Engineer: The target is a nuclear transport factor 2 family protein from Betaproteobacteria, and the sequence may be one domain of it. The binder is a 71-residue minibinder.
Target sequence: MPSPEQVVQAQLDAYNARDLDALLACYAADACMYAYPATLVAQGHAAIRERMRLRFAEPDLHAELRRRVVLGEVVIDDEIVTRNFPEGRGTQAMTMIYRVADGRIIDASVIAGTPVLDER
Starting binder sequence: MSKKNKTIEEIAAEYLKSLLEVNGISEEEAEEAAEYLKEKYGEKIYSLLNQDDAEFLEEIIKEAKEFLKNR

The predicted pose of the binder on its target:
């Protein structure tokens, strides 16, 4: 059974590969995703798939891990994510808070920073 | 007629309905509320959904529920 850190790393790798099946395999069947602090954006694999299909449509999507904290079953990833915004390509600081149980992510919360657009 | 490839707009529309459903709106009502929100916000709703902005997401969830309550 993978550790909490191993599960979260596998999720990040799947995200950067835009591999929906590999990403969903990291999540419990009834896992919840939130926009911090408590706005439910997805619950269960079907809803997570729909959310990720939209995100994965961004051609320059890439999450760079800057720092990871592991506190038992909780993993916190501090990331810089390259995104394609309506106004153009840019970067966005994102903090992800994951709770892992039985080798699967059961909760994920995203704290999204203010986008910074690239210079042309 | 092919169902092989979804457009960005179709993907975003499915996400909007899914967002409403996970927040307590039935599948049938989510379709109706999503149409209302698309009409209210225009096509820009789909780009706004993808920003992880909790205030905006809470606003549209609340507006969907108020619409369904008052229709």
């Amino acid at each position: 059974m993978p550790s909490p850190e191993q599960v979260v790393q596998a999720q990040l790798d799947a995200y950067n590969a835009r591999d929906l099946d590999a990403l969903l395999a990291c999540y419990a069947a009834d896992a919840c995703m939130y926009a911090y602090p408590a706005t439910l954006v997805a619950q269960g694999h079907a809803a997570i798939r729909e959310r990720m299909r939209l995100r994965f449509a961004e051609p320059d999507l890439h999450a760079e891990l800057r720092r990871r904290v592991v506190l038992g079953e909780v993993v916190i990833d501090d990331e810089i994510v390259t995104r394609n915004f309506p106004e153009g390509r840019g970067t966005q600081a994102m903090t992800m808070i994951y709770r892992v149980a039985d080798g699967r992510i059961i909760d994920a919360s995203v704290i999204a920073g203010t986008p910074v657009l690239d210079e042309r | 007629m092919s169902k092989k490839n979804k457009t960005i707009e179709e993907i975003a529309a499915e996400y909007l309905k899914s967002l409403l459903e996970v927040n307590g709106i039935s599948e049938e009502e989510a379709e109706e509320a999503a149409e209302y929100l698309k009409e209210k916000y225009g096509e820009k709703i789909y780009s706004l959904l993808n920003q992880d902005d909790a205030e905006f997401l809470e606003e549209i969830i609340k507006e969907a529920k108020e619409f369904l309550k008052n229709r």
Where does the binder sit?

Analyst: On a mixed patch. The target's helices supply Glu50, Arg51, Arg53, Leu54 and Arg55, its strands supply Ala35, Thr39, Leu40, Val41, Ala42 and Val110, and loops add Glu58 and Pro86. Binder helix 1 lies against the Leu40–Ala42 strand and the arginine-bearing helix, while helices 3 and 4 and the loop between them cover the rest. The structures and the outcomes alike are computed; no experiment has tested any of them.

Engineer: The first mutant is Ala12→Ser/Leu19→Ala. Both positions are in binder helix 1, where Ala12 rests against target Leu54 and Leu19 against target Val41. Good or bad for binding?

Analyst: Bad, by a large predicted margin, so the starting design stays the current lead. The model finds no trustworthy placement for this mutant, so there are no new contacts to read. A likely factor is the loss of nonpolar surface facing Val41 when leucine shrinks to alanine, but the paired edits can't be separated.

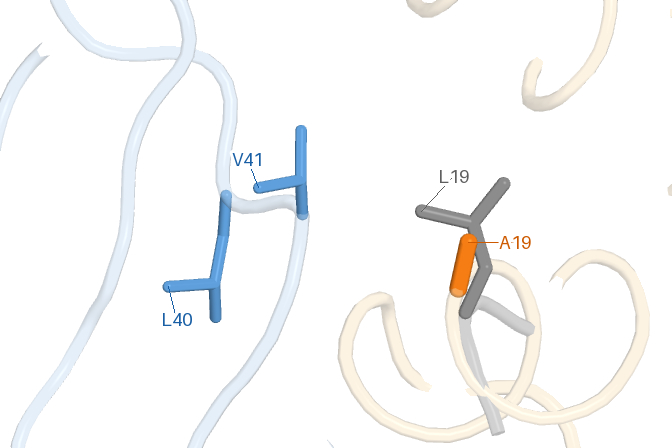
Close-up of Leu19→Ala near target Leu40 and Val41, with the old side chain gray, the new one orange and the target's residues blue. In every panel, a dashed line is a polar contact in that particular model; only those that persist from model to model count as bonds in the text.

Engineer: Next, Ala12→Val/Tyr15→Glu. Ala12 touches target Leu54, and Tyr15, one turn along helix 1, lies over target Glu50 and Arg51. Does the pair weaken or strengthen binding?

Analyst: It is predicted to weaken it greatly, and the lead is unchanged. Again the modelled complex is too uncertain to give contacts. Glutamate lacks tyrosine's broad aromatic surface, which may be part of the problem, though valine at 12 could contribute as well.

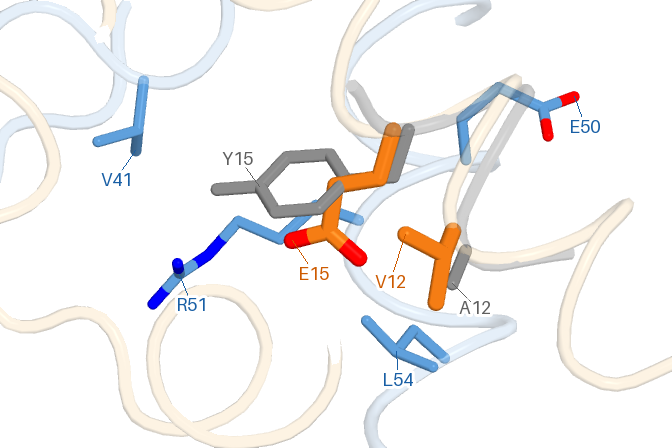
Close-up of Tyr15→Glu and Ala12→Val, laid onto the earlier design's pose, with target Val41, Glu50, Arg51 and Leu54.

Engineer: Now Gln51→Met/Asp52→Glu. Gln51, in helix 3, only grazes target Gln92 and Ala112. Asp52, in the loop before helix 4, forms salt bridges with target Arg51 and Arg55 and also touches Val110. Harmful or helpful to the complex?

Analyst: Harmful, according to the predictions, and not carried forward. Yet Met51 gains contact with target Phe85 and Pro115, and Glu52 keeps both salt bridges and the Val110 contact. The visible contacts therefore don't explain the loss, and this mutant alone can't say which edit is responsible.

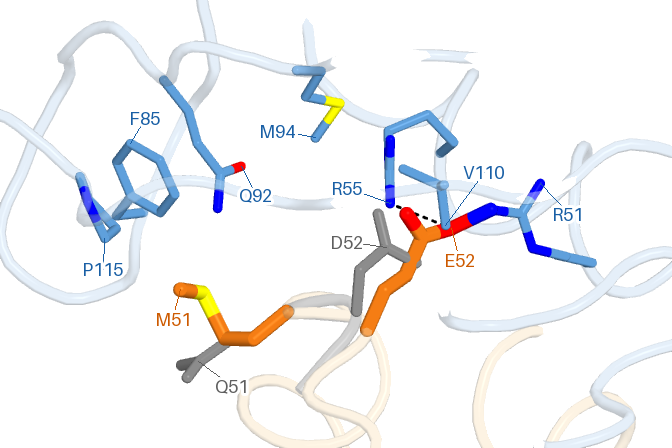
Close-up of Asp52→Glu and Gln51→Met, with target Arg51, Arg55, Phe85, Gln92, Met94, Val110 and Pro115.

Engineer: Then take Asp52→Glu alone, with the same aspartate contacts at stake: Arg51, Arg55 and Val110. Is it expected to be affinity-enhancing or affinity-reducing?

Analyst: Expected to be reducing, so aspartate stays. Glu52 still pairs with both arginines but no longer touches Val110. That lost contact can't be the whole story, because the previous mutant kept it and also did worse. The charge is the same in both residues, so the inference is that the longer acid fits this spot less well.

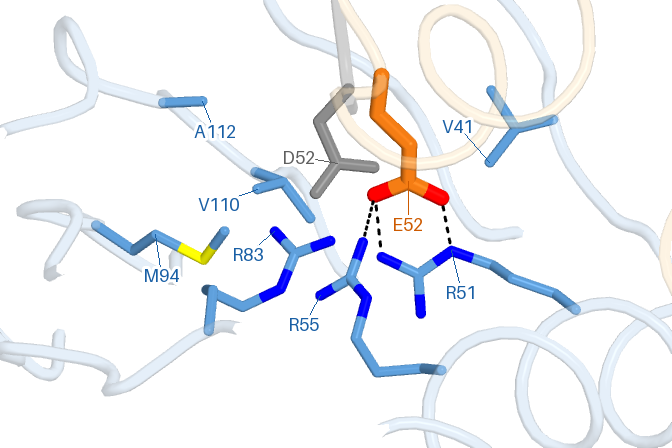
Close-up of Asp52→Glu, with target Val41, Arg51, Arg55, Arg83, Met94, Val110 and Ala112.

Engineer: Val22→Leu is a single edit near the end of helix 1. Val22 sits against target Leu40, Ala42 and Gln43. Does this variant bind the target less or more avidly than the current lead?

Analyst: Much less avidly, by prediction, and valine is retained. Leu22 touches the same three residues, while the binder's Tyr15 side chain gains a hydrogen bond to the backbone of target Val41 and Asn50 gains contact with Arg55. The contact list doesn't account for so large a drop. Leucine's extra bulk may be poorly accommodated, but that is only a guess.

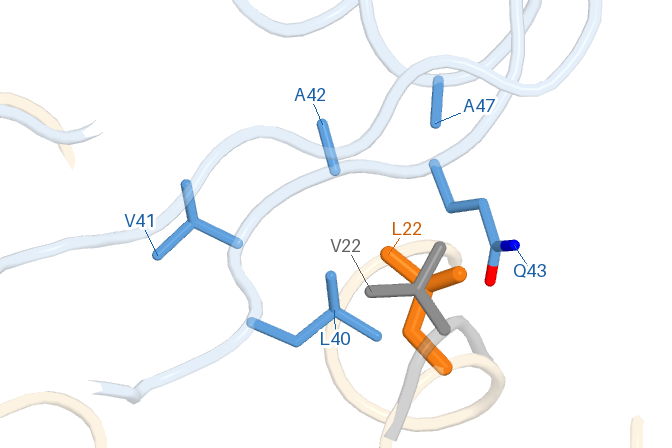
Close-up of Val22→Leu, with target Leu40, Val41, Ala42, Gln43 and Ala47.

Engineer: Moving to helix 4: Ala54→Val/Ile61→Leu. Ala54 meets target Ala35, and Ile61 is just within reach of target Thr39. Would this mutant outcompete the current lead?

Analyst: Plausibly not; it is predicted to lose, so neither edit is kept. Val54 still meets Ala35, and Leu61 remains at the edge of Thr39. The contacts are essentially unchanged and don't explain the result. Added bulk at 54 is a possible cause, but this pair doesn't isolate it.

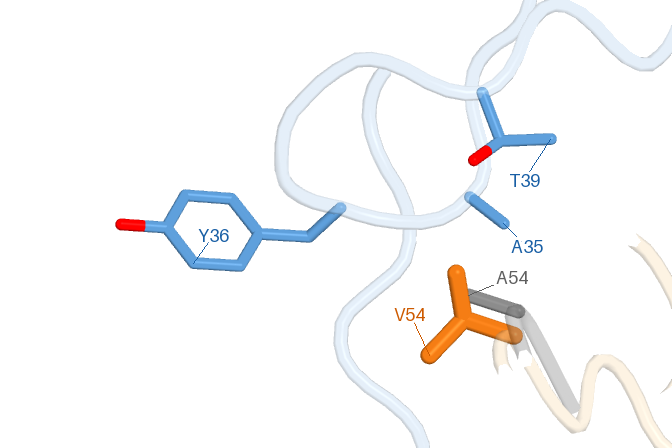
Close-up of Ala54→Val, with target Ala35, Tyr36 and Thr39.

Engineer: Leu19→His/Glu58→Ile spans helices 1 and 4. Leu19 covers target Val41; Glu58 contacts target Thr39 and hydrogen-bonds to it. Good or bad?

Analyst: Bad, with a large predicted loss, and the lead stands. No reliable placement emerges. Histidine is more polar than leucine beside Val41, and isoleucine can't supply a side-chain hydrogen bond to Thr39. Either change could hurt, and the pair doesn't tell them apart.

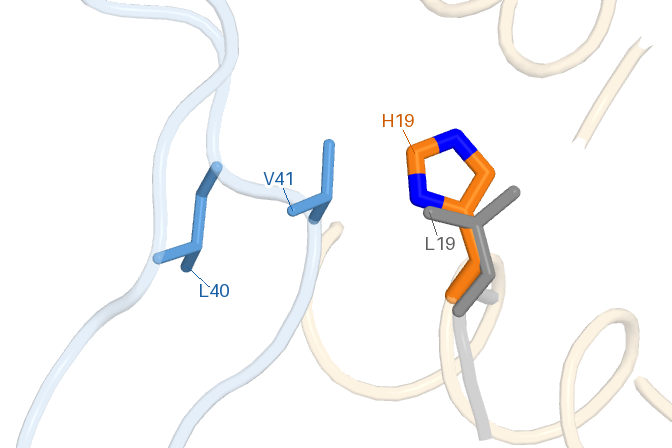
Close-up of Leu19→His, with target Leu40 and Val41.

Engineer: What about Leu19→Gln/Asp52→Asn? This touches the Val41 contact again, together with the aspartate that bridges target Arg51 and Arg55 and touches Val110. Does it weaken or strengthen binding?

Analyst: It weakens it severely in the predictions, and nothing is carried forward. The model can't place the mutant with confidence. Asparagine has no negative charge to pair with the two arginines, and glutamine puts a polar group near Val41, so both edits are plausible contributors.

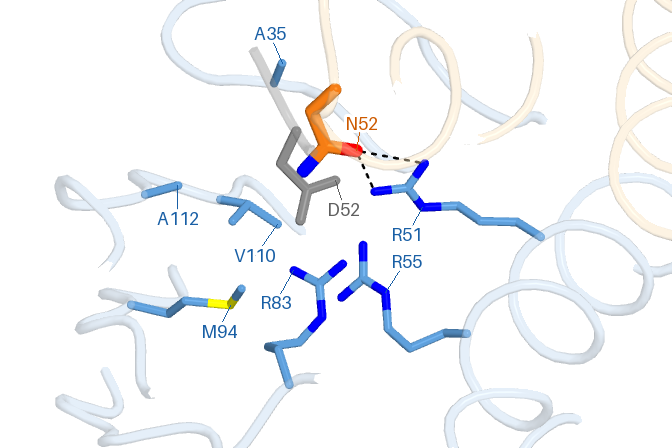
Close-up of Asp52→Asn, with target Ala35, Arg51, Arg55, Arg83, Met94, Val110 and Ala112.

Engineer: Lys6→Trp/Glu58→Leu, then. Lys6, in the loop ahead of helix 1, sits near target Arg53, positive beside positive. Glu58 has its hydrogen bond and contact with Thr39. Helpful or harmful?

Analyst: Harmful, and strongly so by prediction; both original residues remain. With no dependable pose, tryptophan's effect near Arg53 can't be read. Removing the like charge might look attractive, but leucine at 58 also gives up the hydrogen-bonding group facing Thr39, and that may outweigh it.

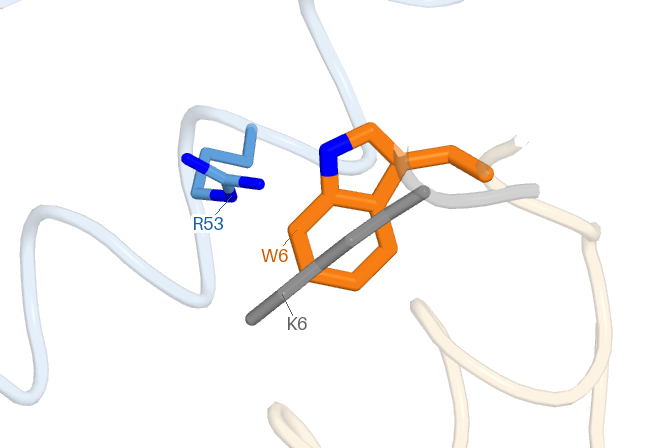
Close-up of Lys6→Trp, laid onto the earlier design's pose, with target Arg53.

Engineer: Ala12→Gly/Glu14→Asp returns to helix 1. Ala12 touches target Leu54, and Glu14 lies at the fringe of target Glu50. Enhancing or reducing?

Analyst: Expected to be enhancing. This mutant becomes the current lead, carrying Gly12 and Asp14. The contacts don't show why: Gly12 now only skims Leu54, and Asp14 sits near Glu50, negative beside negative. The gain belongs to the pair, since neither edit is tested alone.

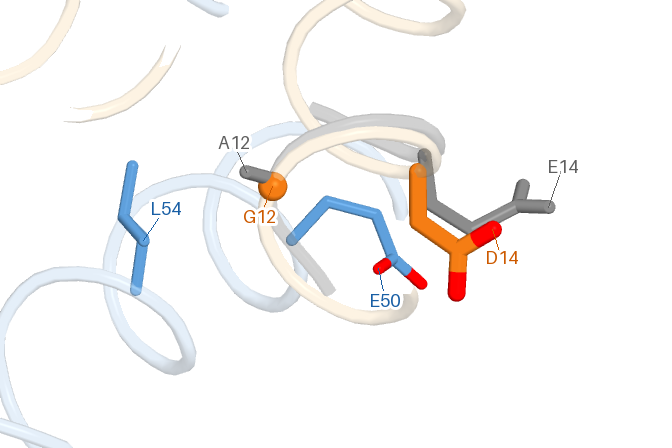
Close-up of Glu14→Asp and Ala12→Gly, with target Glu50 and Leu54.

Engineer: On that lead, Ser47→Met/Leu57→Ile. Ser47, in helix 3, touches target Pro86; Leu57, in helix 4, touches target Thr39. More or less avid?

Analyst: More avid, by prediction, so Met47 and Ile57 join the lead. Both new residues keep their predecessors' partners, while Asn50 loses its hydrogen bond to target Glu58. Methionine offers more nonpolar surface to Pro86 than serine does, which may help, but the credit is shared with Ile57.

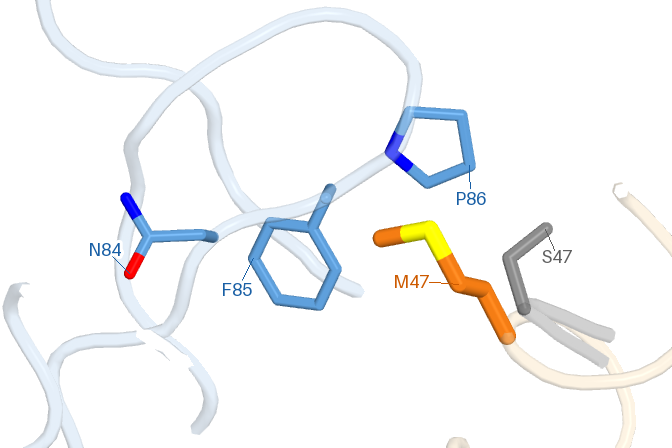
Close-up of Ser47→Met, with target Asn84, Phe85 and Pro86.

Engineer: Ile11→Val is a small trim in helix 1, where Ile11 lies against target Arg53 and Leu54. Would it outcompete the current lead?

Analyst: Plausibly not; the two are predicted to be evenly matched, and Ile11 stays. Val11 touches the same two residues. Both side chains are branched and nonpolar, so the smaller one probably does much the same job.

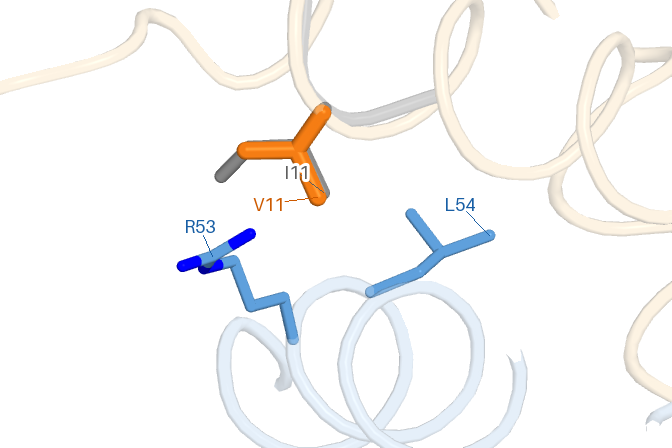
Close-up of Ile11→Val, with target Arg53 and Leu54.

Engineer: Asn50→Gln, in helix 3. Asn50 touches target Leu54, its backbone hydrogen-bonds to Arg55 and Arg83, and its side chain also hydrogen-bonds to Arg55. Good or bad?

Analyst: Good, in the predictions, and Gln50 enters the lead. All of those interactions persist, and the glutamine side chain adds a hydrogen bond to the backbone of target Arg51. The neighboring Gln51 also gains contact with Pro115. Here the edit stands alone, so the gain is its own. The likely reason is that the longer amide reaches one more partner.

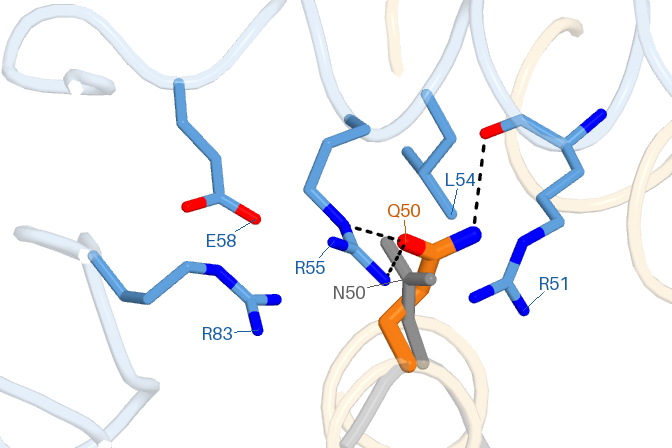
Close-up of Asn50→Gln, with target Arg51, Leu54, Arg55, Glu58 and Arg83.

Engineer: Ala54→Phe puts an aromatic ring in helix 4 where alanine meets target Ala35. Does that weaken or strengthen binding?

Analyst: It weakens it by a wide predicted margin, so alanine stays. Phe54 touches Ala35 and also Val110, and a few polar contacts appear elsewhere. In exchange, the binder's Ser18 loses Glu50, Val22 loses Ala42 and Met47 loses Leu54. The ring is probably too large for this site, shifting its neighbors.

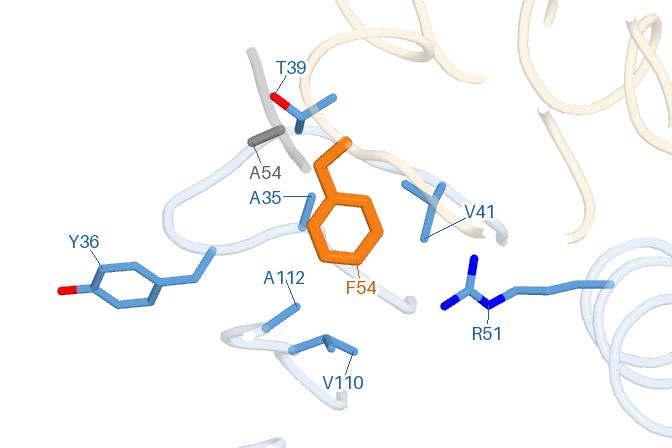
Close-up of Ala54→Phe, with target Ala35, Tyr36, Thr39, Val41, Arg51, Val110 and Ala112.

Engineer: Glu58→Asp shortens the acid in helix 4 that contacts and hydrogen-bonds to target Thr39. Helpful or harmful?

Analyst: Neither; it is predicted to be roughly neutral, and Glu58 remains. Asp58 keeps both the contact and the hydrogen bond. Either acid appears able to serve Thr39.

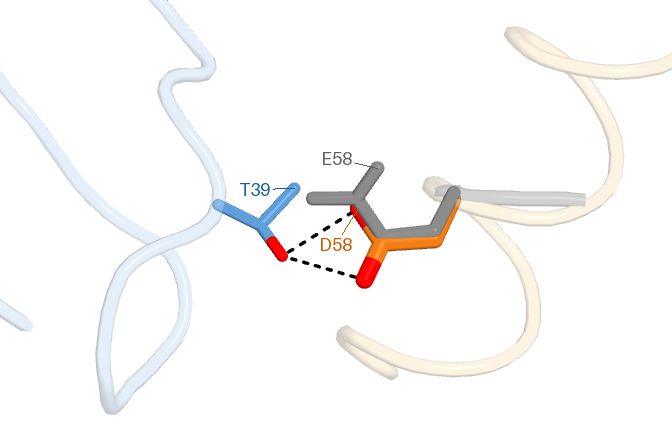
Close-up of Glu58→Asp, with target Thr39.

Engineer: Tyr46→His/Ala54→Lys. Tyr46, in helix 3, is just short of real contact with target Leu54, and Ala54 again faces target Ala35. Enhancing or reducing?

Analyst: Expected to be reducing, and the lead doesn't change. His46 now contacts Leu54, and Lys54 turns to target Pro37 instead of Ala35. Met47 gains Phe85 but loses Leu54 and Glu58, and Tyr15 loses Glu50. A long, charged side chain probably suits the place beside Ala35 poorly, though His46 may share the blame.

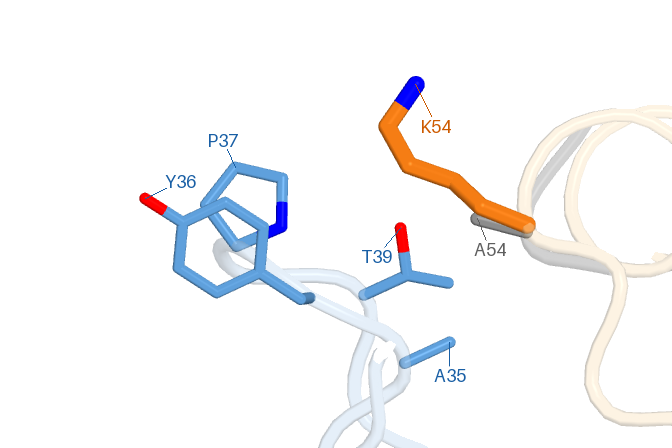
Close-up of Ala54→Lys, with target Ala35, Tyr36, Pro37 and Thr39.

Engineer: Val22→Tyr/Asn23→Ile, at the end of helix 1. Val22 covers target Leu40 and Ala42, and the Asn23 side chain hydrogen-bonds to the backbone of Leu40. Is this mutant more or less avid than the lead?

Analyst: Far less avid, by prediction, and both residues are kept. The pose is too uncertain to interpret. Isoleucine can't replace the side-chain hydrogen bond to Leu40, and tyrosine is much bulkier than valine; the two effects can't be split.

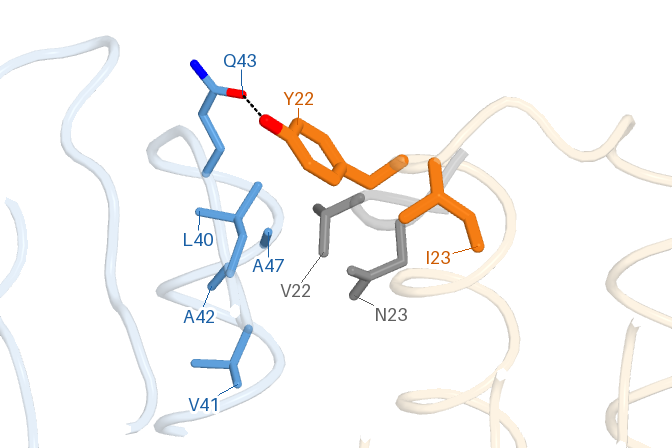
Close-up of Val22→Tyr and Asn23→Ile, with target Leu40, Val41, Ala42, Gln43 and Ala47.

Engineer: Gly12→Ile/Asn23→Asp. Gly12 lies at the margin of target Leu54, and Asn23 holds that same bond to the Leu40 backbone. Would it outcompete the lead?

Analyst: Plausibly no; it is predicted to lose heavily, so Gly12 and Asn23 stay. No credible placement is available. Isoleucine brings bulk to a position occupied by glycine, and aspartate brings a charge where a neutral amide sat. Either may be at fault.

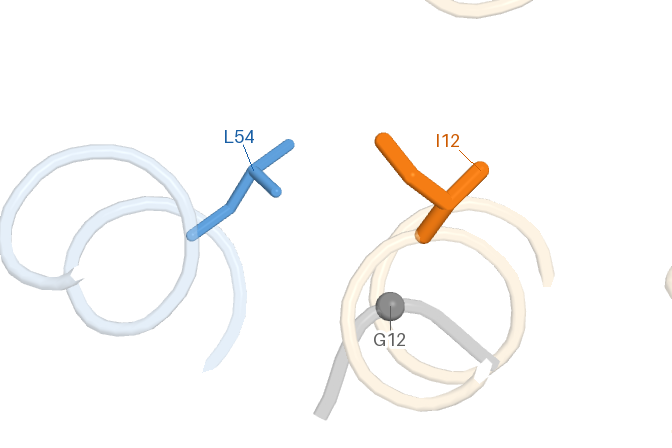
Close-up of Gly12→Ile, with target Leu54.

Engineer: Which design stands at the end, and what does this target want from a binder?

Analyst: The best design carries Ala12→Gly, Glu14→Asp, Ser47→Met, Asn50→Gln and Leu57→Ile, and is predicted to bind far better than the start.
Final binder sequence: MSKKNKTIEEIGADYLKSLLEVNGISEEEAEEAAEYLKEKYGEKIYMLLQQDDAEFIEEIIKEAKEFLKNR

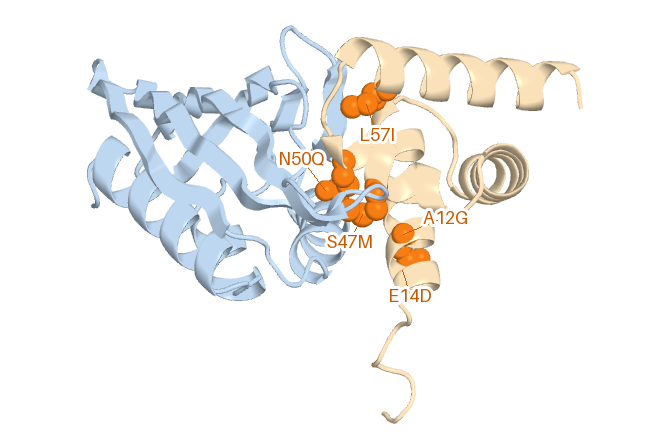
The whole final complex, with the target pale blue, the binder pale orange and the side chains that differ from the start shown as orange spheres.

Analyst: In helix 1, the predictions favor a small residue at 12, nonpolar leucine at 19 facing Val41, and valine at 22 against Leu40 and Ala42. Valine is the firmest of these, since leucine fails there on its own; the evidence at 12 and 19 comes only from paired edits. Tyr15 over Glu50 and Arg51, and Asn23 bonded to the Leu40 backbone, also look worth keeping, with the same caution. Position 11 accepts either isoleucine or valine.

In helix 3, glutamine at 50 is the clearest gain, binding around Arg51, Leu54, Arg55 and Arg83. Methionine at 47, against Leu54, Glu58 and Pro86, is favored together with Ile57 beside Thr39. In the loop, position 52 wants aspartate for Arg51 and Arg55: the longer acid does worse even with its salt bridges intact. In helix 4, position 54 wants alanine, and phenylalanine is clearly too much. Position 58 takes either acid for Thr39, while the nonpolar replacements appear only in failing pairs.

What to avoid, then, is bulk at 22 and 54, probably bulk at 12, and probably polar groups facing Val41. Contacts alone are a poor guide here, because several mutants keep theirs and are still predicted to bind worse.